Client: The target is a DOMON domain-containing protein from Caenorhabditis angaria.

Target sequence: MLAKLFILLISINSAFSATCSFSRSNIVASWKYTNNAIQISFTNRNIQNNQWTAIAFGQSMQNLSVIIFQVMNNQVTVRTGVTTGYGPPTLDSSLKASPQYVNLSGTTLNAVVNVPMSFNGMQLSSCQTWNFVESGPIQNGAIGHHTSSPFSVNNVCPTQCR

Starting binder: HLQVFIDALKRHEEILEEHSDIFTPELAEAVTAQIQTIMLGAASDMQEAAEELDEEEAEERAEEIAEEFEKSAEDAFKSMVEWAKRQKAAQQ

Consultant: The structures are modelled, so every binding effect here is a prediction rather than a measurement.

Client: The binder's H1, in a loop, has no lasting target contact. Would binding be better or worse after H1M?

Consultant: Better, by prediction. Methionine rests against the target's L8, probably giving that greasy side chain a nonpolar partner. This mutant becomes the parent sequence.

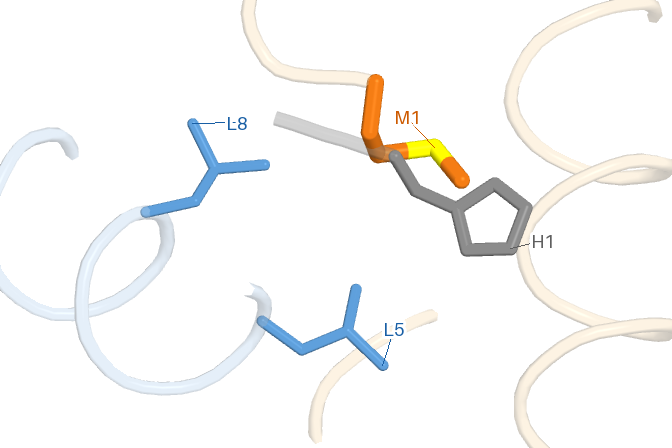
H1M near the target's L5 and L8, with the old side chain gray, the new one orange and target residues blue. Here and below, any dashes link polar atoms that lie close in one sampled model; some don't hold up in repeat predictions, and the text doesn't count them.

Client: The binder's D45, on helix 2, forms a salt bridge with the target's R45. Does D45S reduce affinity?

Consultant: Yes, predicted affinity falls. Serine still hydrogen-bonds to the arginine, but a neutral hydroxyl presumably cannot replace the charge pairing. The binder's S79 also loses its hydrogen bond to the target's Y101.

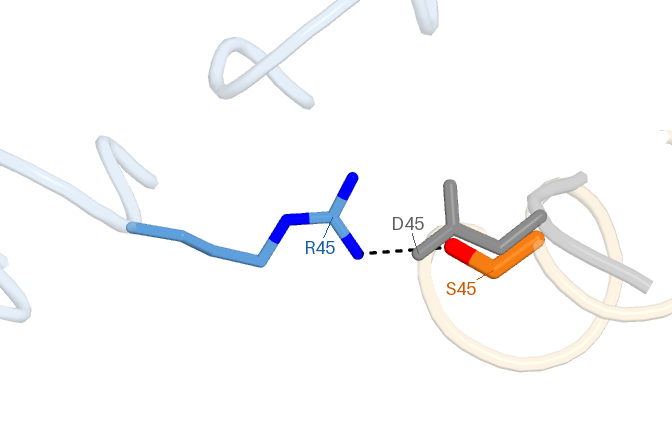
D45S beside the target's R45.

Client: The binder's A50, also on helix 2, makes no regular contact. Can I order A50G without worrying about losing binding?

Consultant: No, binding is expected to drop. Glycine adds no contact, and hydrogen bonds from the binder's G41 backbone and S79 to the target's R45 and Y101 disappear. Its flexibility may loosen the helix.

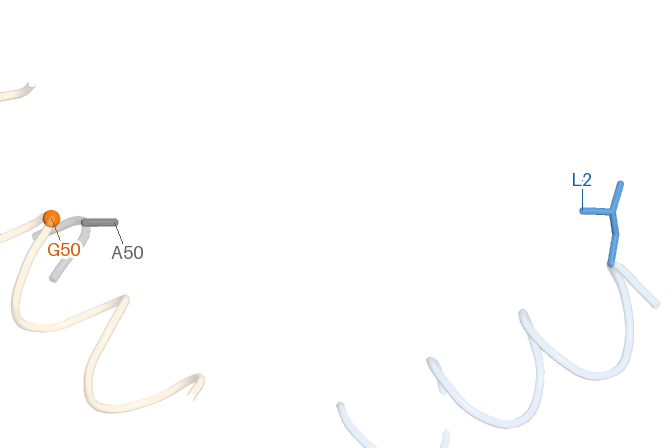
A50G with the target's L2.

Client: The binder's I38, on helix 2, grazes the target's T43 and N110. True or false: I38F strengthens binding.

Consultant: False; modelled binding weakens. The ring leans on N110, but the binder's Q34 loses hydrogen bonds to both target residues, and its E29 loses a salt bridge. The bulk may displace useful neighbors.

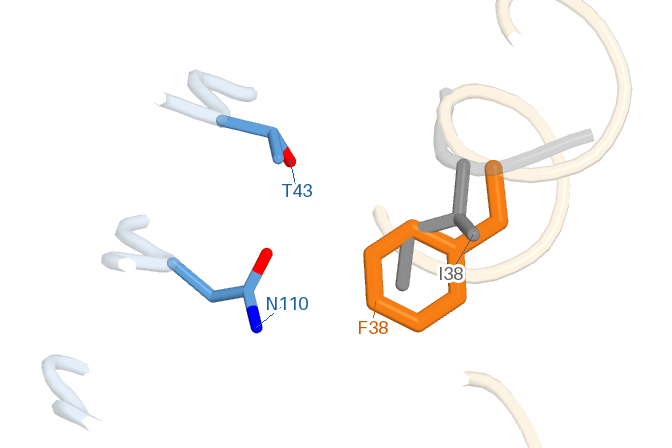
I38F with the target's T43 and N110.

Client: The binder's E29, on helix 2, lies along the target's K32 and forms a salt bridge with it. Characterise the outcome of E29Y.

Consultant: Impaired binding is predicted. Tyrosine meets the target's Q39 instead, and the binder's Q36 and L40 leave the target's F16. Giving up the charge pair is a likely cause.

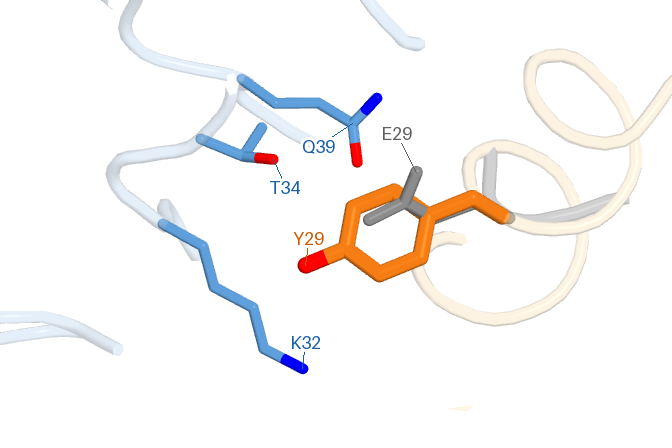
E29Y with the target's K32, T34 and Q39.

Client: The binder's G41, on helix 2, hydrogen-bonds through its backbone to the target's R45. Is the G41D variant going to bind worse?

Consultant: Yes, far worse by prediction, with no reliable bound arrangement. An acid near arginine sounds attractive, but there may be no room for a side chain.

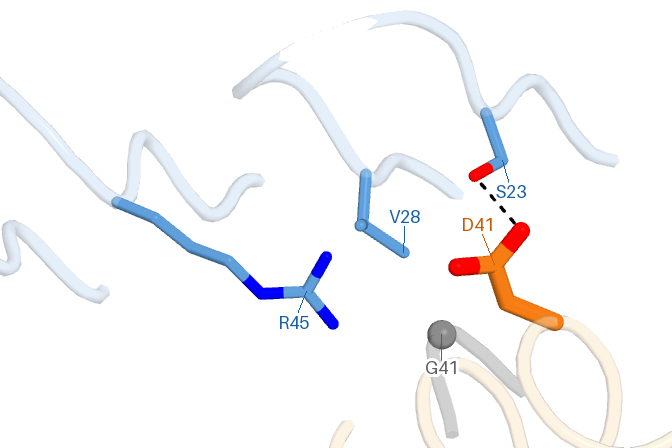
G41D with the target's S23, V28 and R45.

Client: The binder's E59, on helix 3, touches the target's M1. Would E59R bind better or worse?

Consultant: Worse, the predictions suggest. Arginine finds no lasting partner, the binder shifts, and its E29 loses the salt bridge to the target's K32. The charge reversal may upset the helix's position.

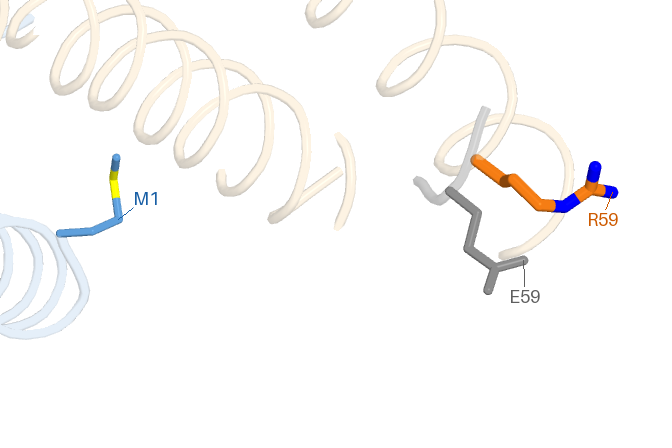
E59R near the target's M1.

Client: The binder's Q34, on helix 2, hydrogen-bonds to the target's T43, N110 and A111 backbone, and contacts Y101 and V112. Its I38 skims T43 and N110, while its A73, on helix 3, has no stable contact. Do Q34M, I38M and A73L together reduce affinity?

Consultant: Yes, computed affinity falls sharply. M34 lies against the target's Y101 and N110 without the hydrogen bonds, M38 only brushes N110, and L73 adds no contact. Little seems to offset the losses, but no single swap can be blamed.

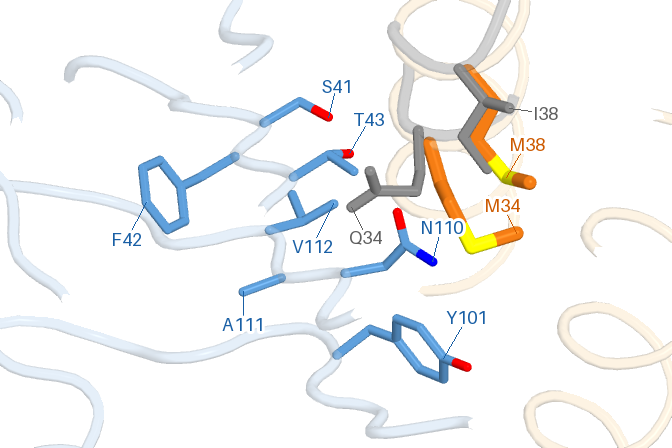
Q34M and I38M with the target's T43, Y101, N110 and neighbors.

Client: On helix 2, the binder's A30 contacts the target's V112 and its S44 hydrogen-bonds to S23. On helix 3, its D75 grazes the target's S105. Can I safely order A30K, S44K and D75E together?

Consultant: No, expect a large loss of binding. No dependable complex emerges. Long, charged lysines may not fit where small residues sat, though the swaps cannot be separated.

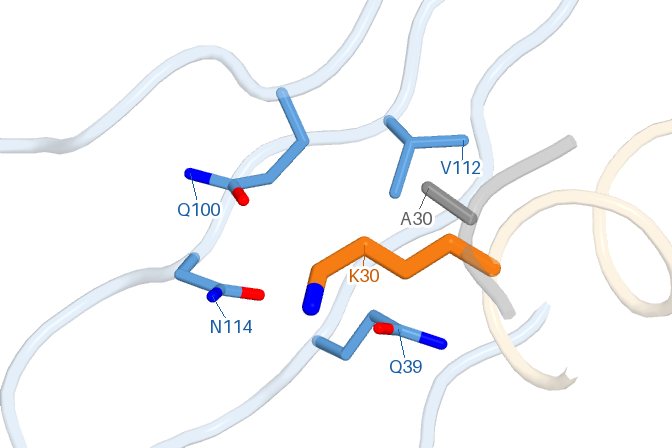
A30K with the target's Q39, Q100, V112 and N114.

Client: Back to the binder's D45 and its salt bridge to the target's R45. True or false: D45E strengthens binding.

Consultant: False; predicted binding gets weaker. Glutamate hardly reaches the arginine, and the binder's S79 again loses its hydrogen bond to the target's Y101. Alongside D45S, this suggests both charge and length matter.

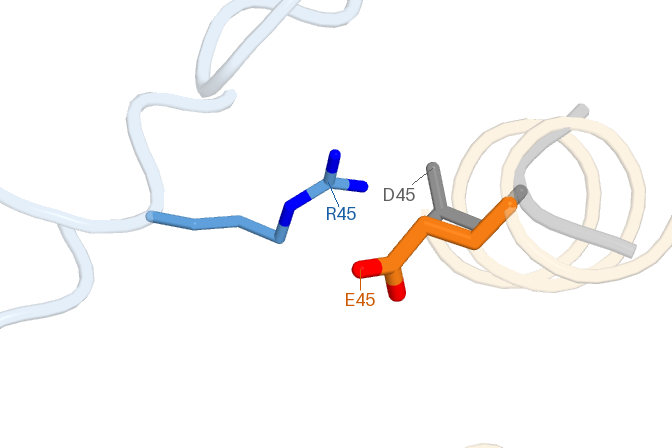
D45E beside the target's R45.

Client: The binder's E29 pairs with the target's K32. Its T37, on helix 2, contacts the target's V28 and A29 and hydrogen-bonds to S30 and S41. Its S79, on helix 3, hydrogen-bonds to the target's Y101 and N103. Characterise E29W, T37S and S79T together.

Consultant: Severely impaired binding is predicted. W29 spreads across the target's S30 to K32, Q39 and S41. S37 keeps V28 and bonds to T43, while T79 merely touches Y101 and N103. The binder shifts and its E26 gains contacts, but these apparently cannot replace the original polar network.

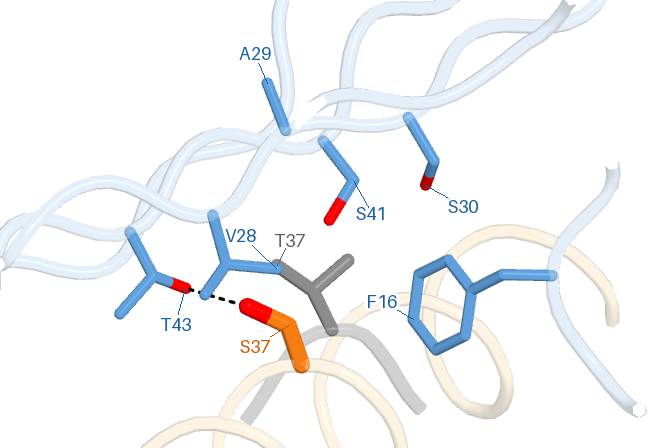
T37S with the target's V28, S30, S41, T43 and neighbors.

Client: The binder's A30, Q47 (helix 2) and E59 touch the target's V112, L9 and M1, respectively. Is a mutant with A30L, Q47M and E59V going to bind worse?

Consultant: Yes, much worse in the predictions. L30 adds the target's Q100, M47 keeps L9, and V59 loses M1. The binder's T37 and W83 lose the target's A29 and V102. Crowding at position 30 is plausible but unproven.

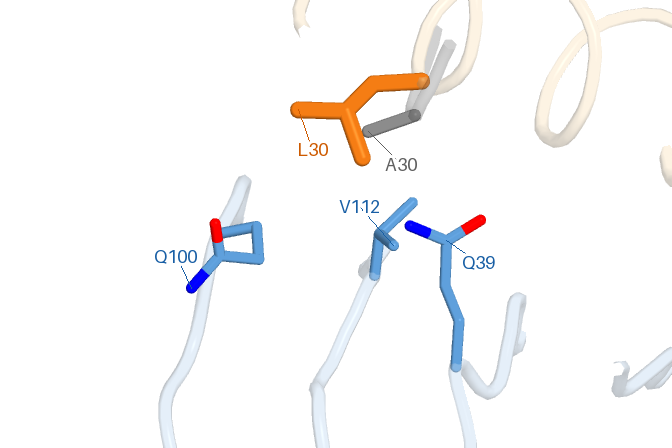
A30L with the target's Q39, Q100 and V112.

Client: The binder's Q34 has its hydrogen bonds around the target's N110, while its E67 and K78, on helix 3, lack lasting contacts. Would Q34M, E67Q and K78P together bind better or worse?

Consultant: Better, as modelled. M34 nestles against the target's Y101, N110, A111 and V112, while Q67 and P78 stay clear. The binder's V31 and I38 now rest on Y101 and N110, though its G41 loses the backbone bond to R45.

Closer nonpolar contact may help, but Q34M also appeared in a much poorer mutant, so it cannot take sole credit. Proline usually disrupts helices, and the contacts don't explain its role. All three swaps enter the parent sequence.

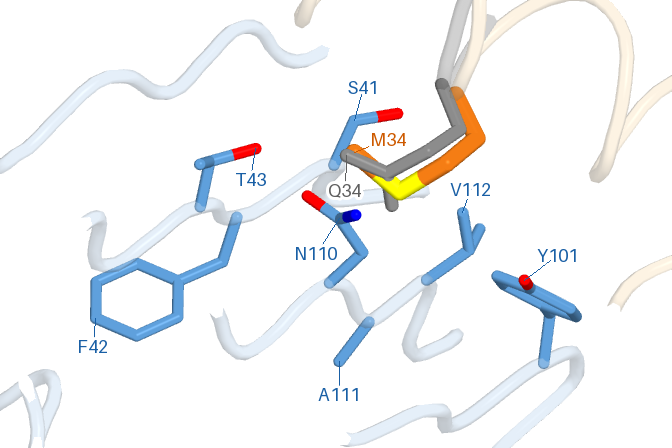
Q34M with the target's Y101, N110, A111, V112 and neighbors.

Client: The binder's M1 touches the target's L8, its M34 fills that Y101 patch, and its P78 has no target partner. Does reverting with M1H, M34Q and P78K reduce affinity?

Consultant: Yes, predicted affinity drops steeply. Q34 and the G41 backbone regain their hydrogen bonds, but H1 and K78 find no partner. The binder shifts, its L2 and F5 leaving the target's L8. Lost nonpolar contact may outweigh the restored bonds, and the remaining E67Q appears insufficient alone.

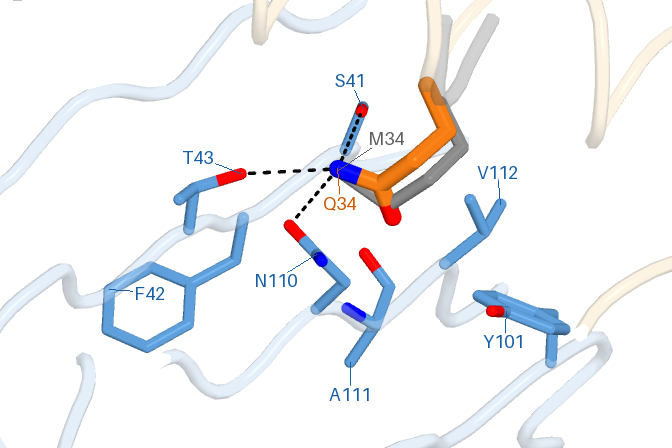
M34Q with the target's T43, Y101, N110 and neighbors.

Client: The binder's L2, on helix 1, touches the target's L8, and its L40, on helix 2, covers F16 and V28. Its E55, on helix 3, contacts the target's L2 and bonds to that backbone. Can I order L2V, L40Q and E55D together without losing binding?

Consultant: No, binding is expected to fall heavily. The binder shifts: V2 meets the target's F6 and L9, Q40 hydrogen-bonds to S21, and D55 forms a salt bridge with K4. The binder's F5 and Q36 also lose contacts. Polar glutamine probably suits the greasy patch poorly, though it isn't tested alone.

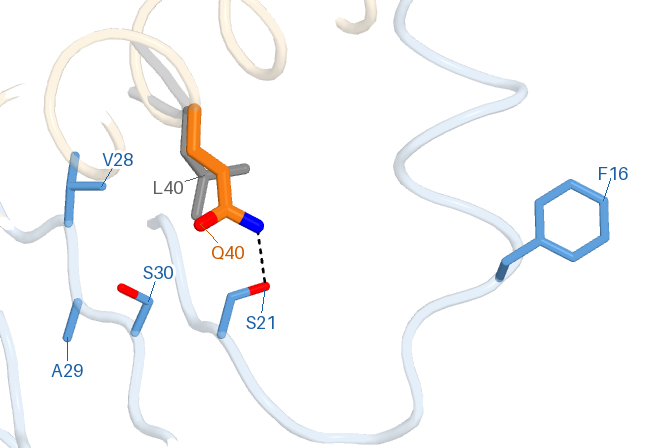
L40Q with the target's F16, S21, V28 and neighbors.

Client: The binder's Q36, on helix 2, lies against the target's F16. True or false: Q36F strengthens binding.

Consultant: False; computed binding weakens. The new ring touches that same F16, so the contacts don't explain the decline.

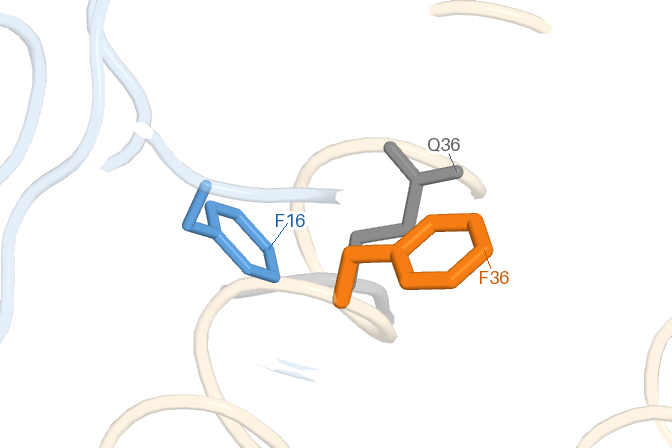
Q36F beside the target's F16.

Client: The binder's A76, on helix 3, only just reaches the target's Y101. Characterise the outcome of A76F.

Consultant: Improved binding is predicted. Phenylalanine settles against Y101, while the binder's V31 and M80 lose contact with it. One aromatic partner may cover the tyrosine better than those two. The swap joins the parent sequence.

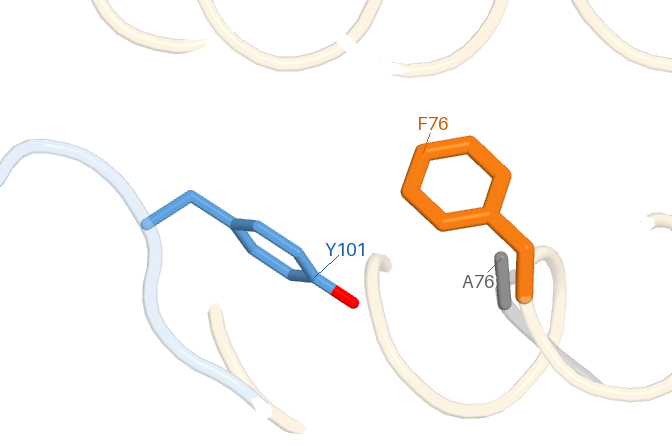
A76F beside the target's Y101.

Client: Which design is best overall, and what does this target want?

Consultant: The best carries H1M, Q34M, E67Q, A76F and K78P. It has a confidently modelled interface and is predicted to bind far better than the start.

Final binder: MLQVFIDALKRHEEILEEHSDIFTPELAEAVTAMIQTIMLGAASDMQEAAEELDEEEAEERAEEIAQEFEKSAEDFFPSMVEWAKRQKAAQQ

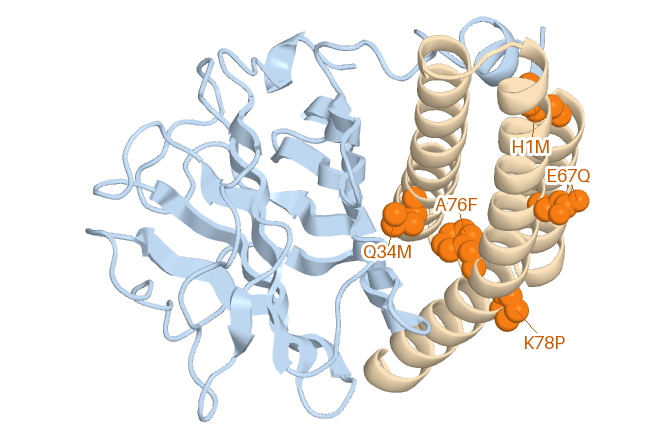
The final complex, with the target pale blue, the binder pale orange and changed side chains as orange spheres.

Consultant: The predictions favor nonpolar cover for the target's Y101 and V112 region, supplied by the binder's M34, F76 and W83, with only F76 tested alone. They also favor methionine at binder position 1, near the target's L8, and keeping L40 against the target's F16 and V28.

Around these, they favor precisely sized polar partners: the binder's E29 for the target's K32, and aspartate at 45 for the target's R45. The binder's T37, S44 and S79 retain hydrogen bonds to the target's S30, S23 and Y101/N103, though each is changed only in combination.

They disfavor aromatics at binder positions 29, 36 and 38, aspartate at 41, glycine at 50, arginine at 59 and, less certainly, larger residues at 30 and 44.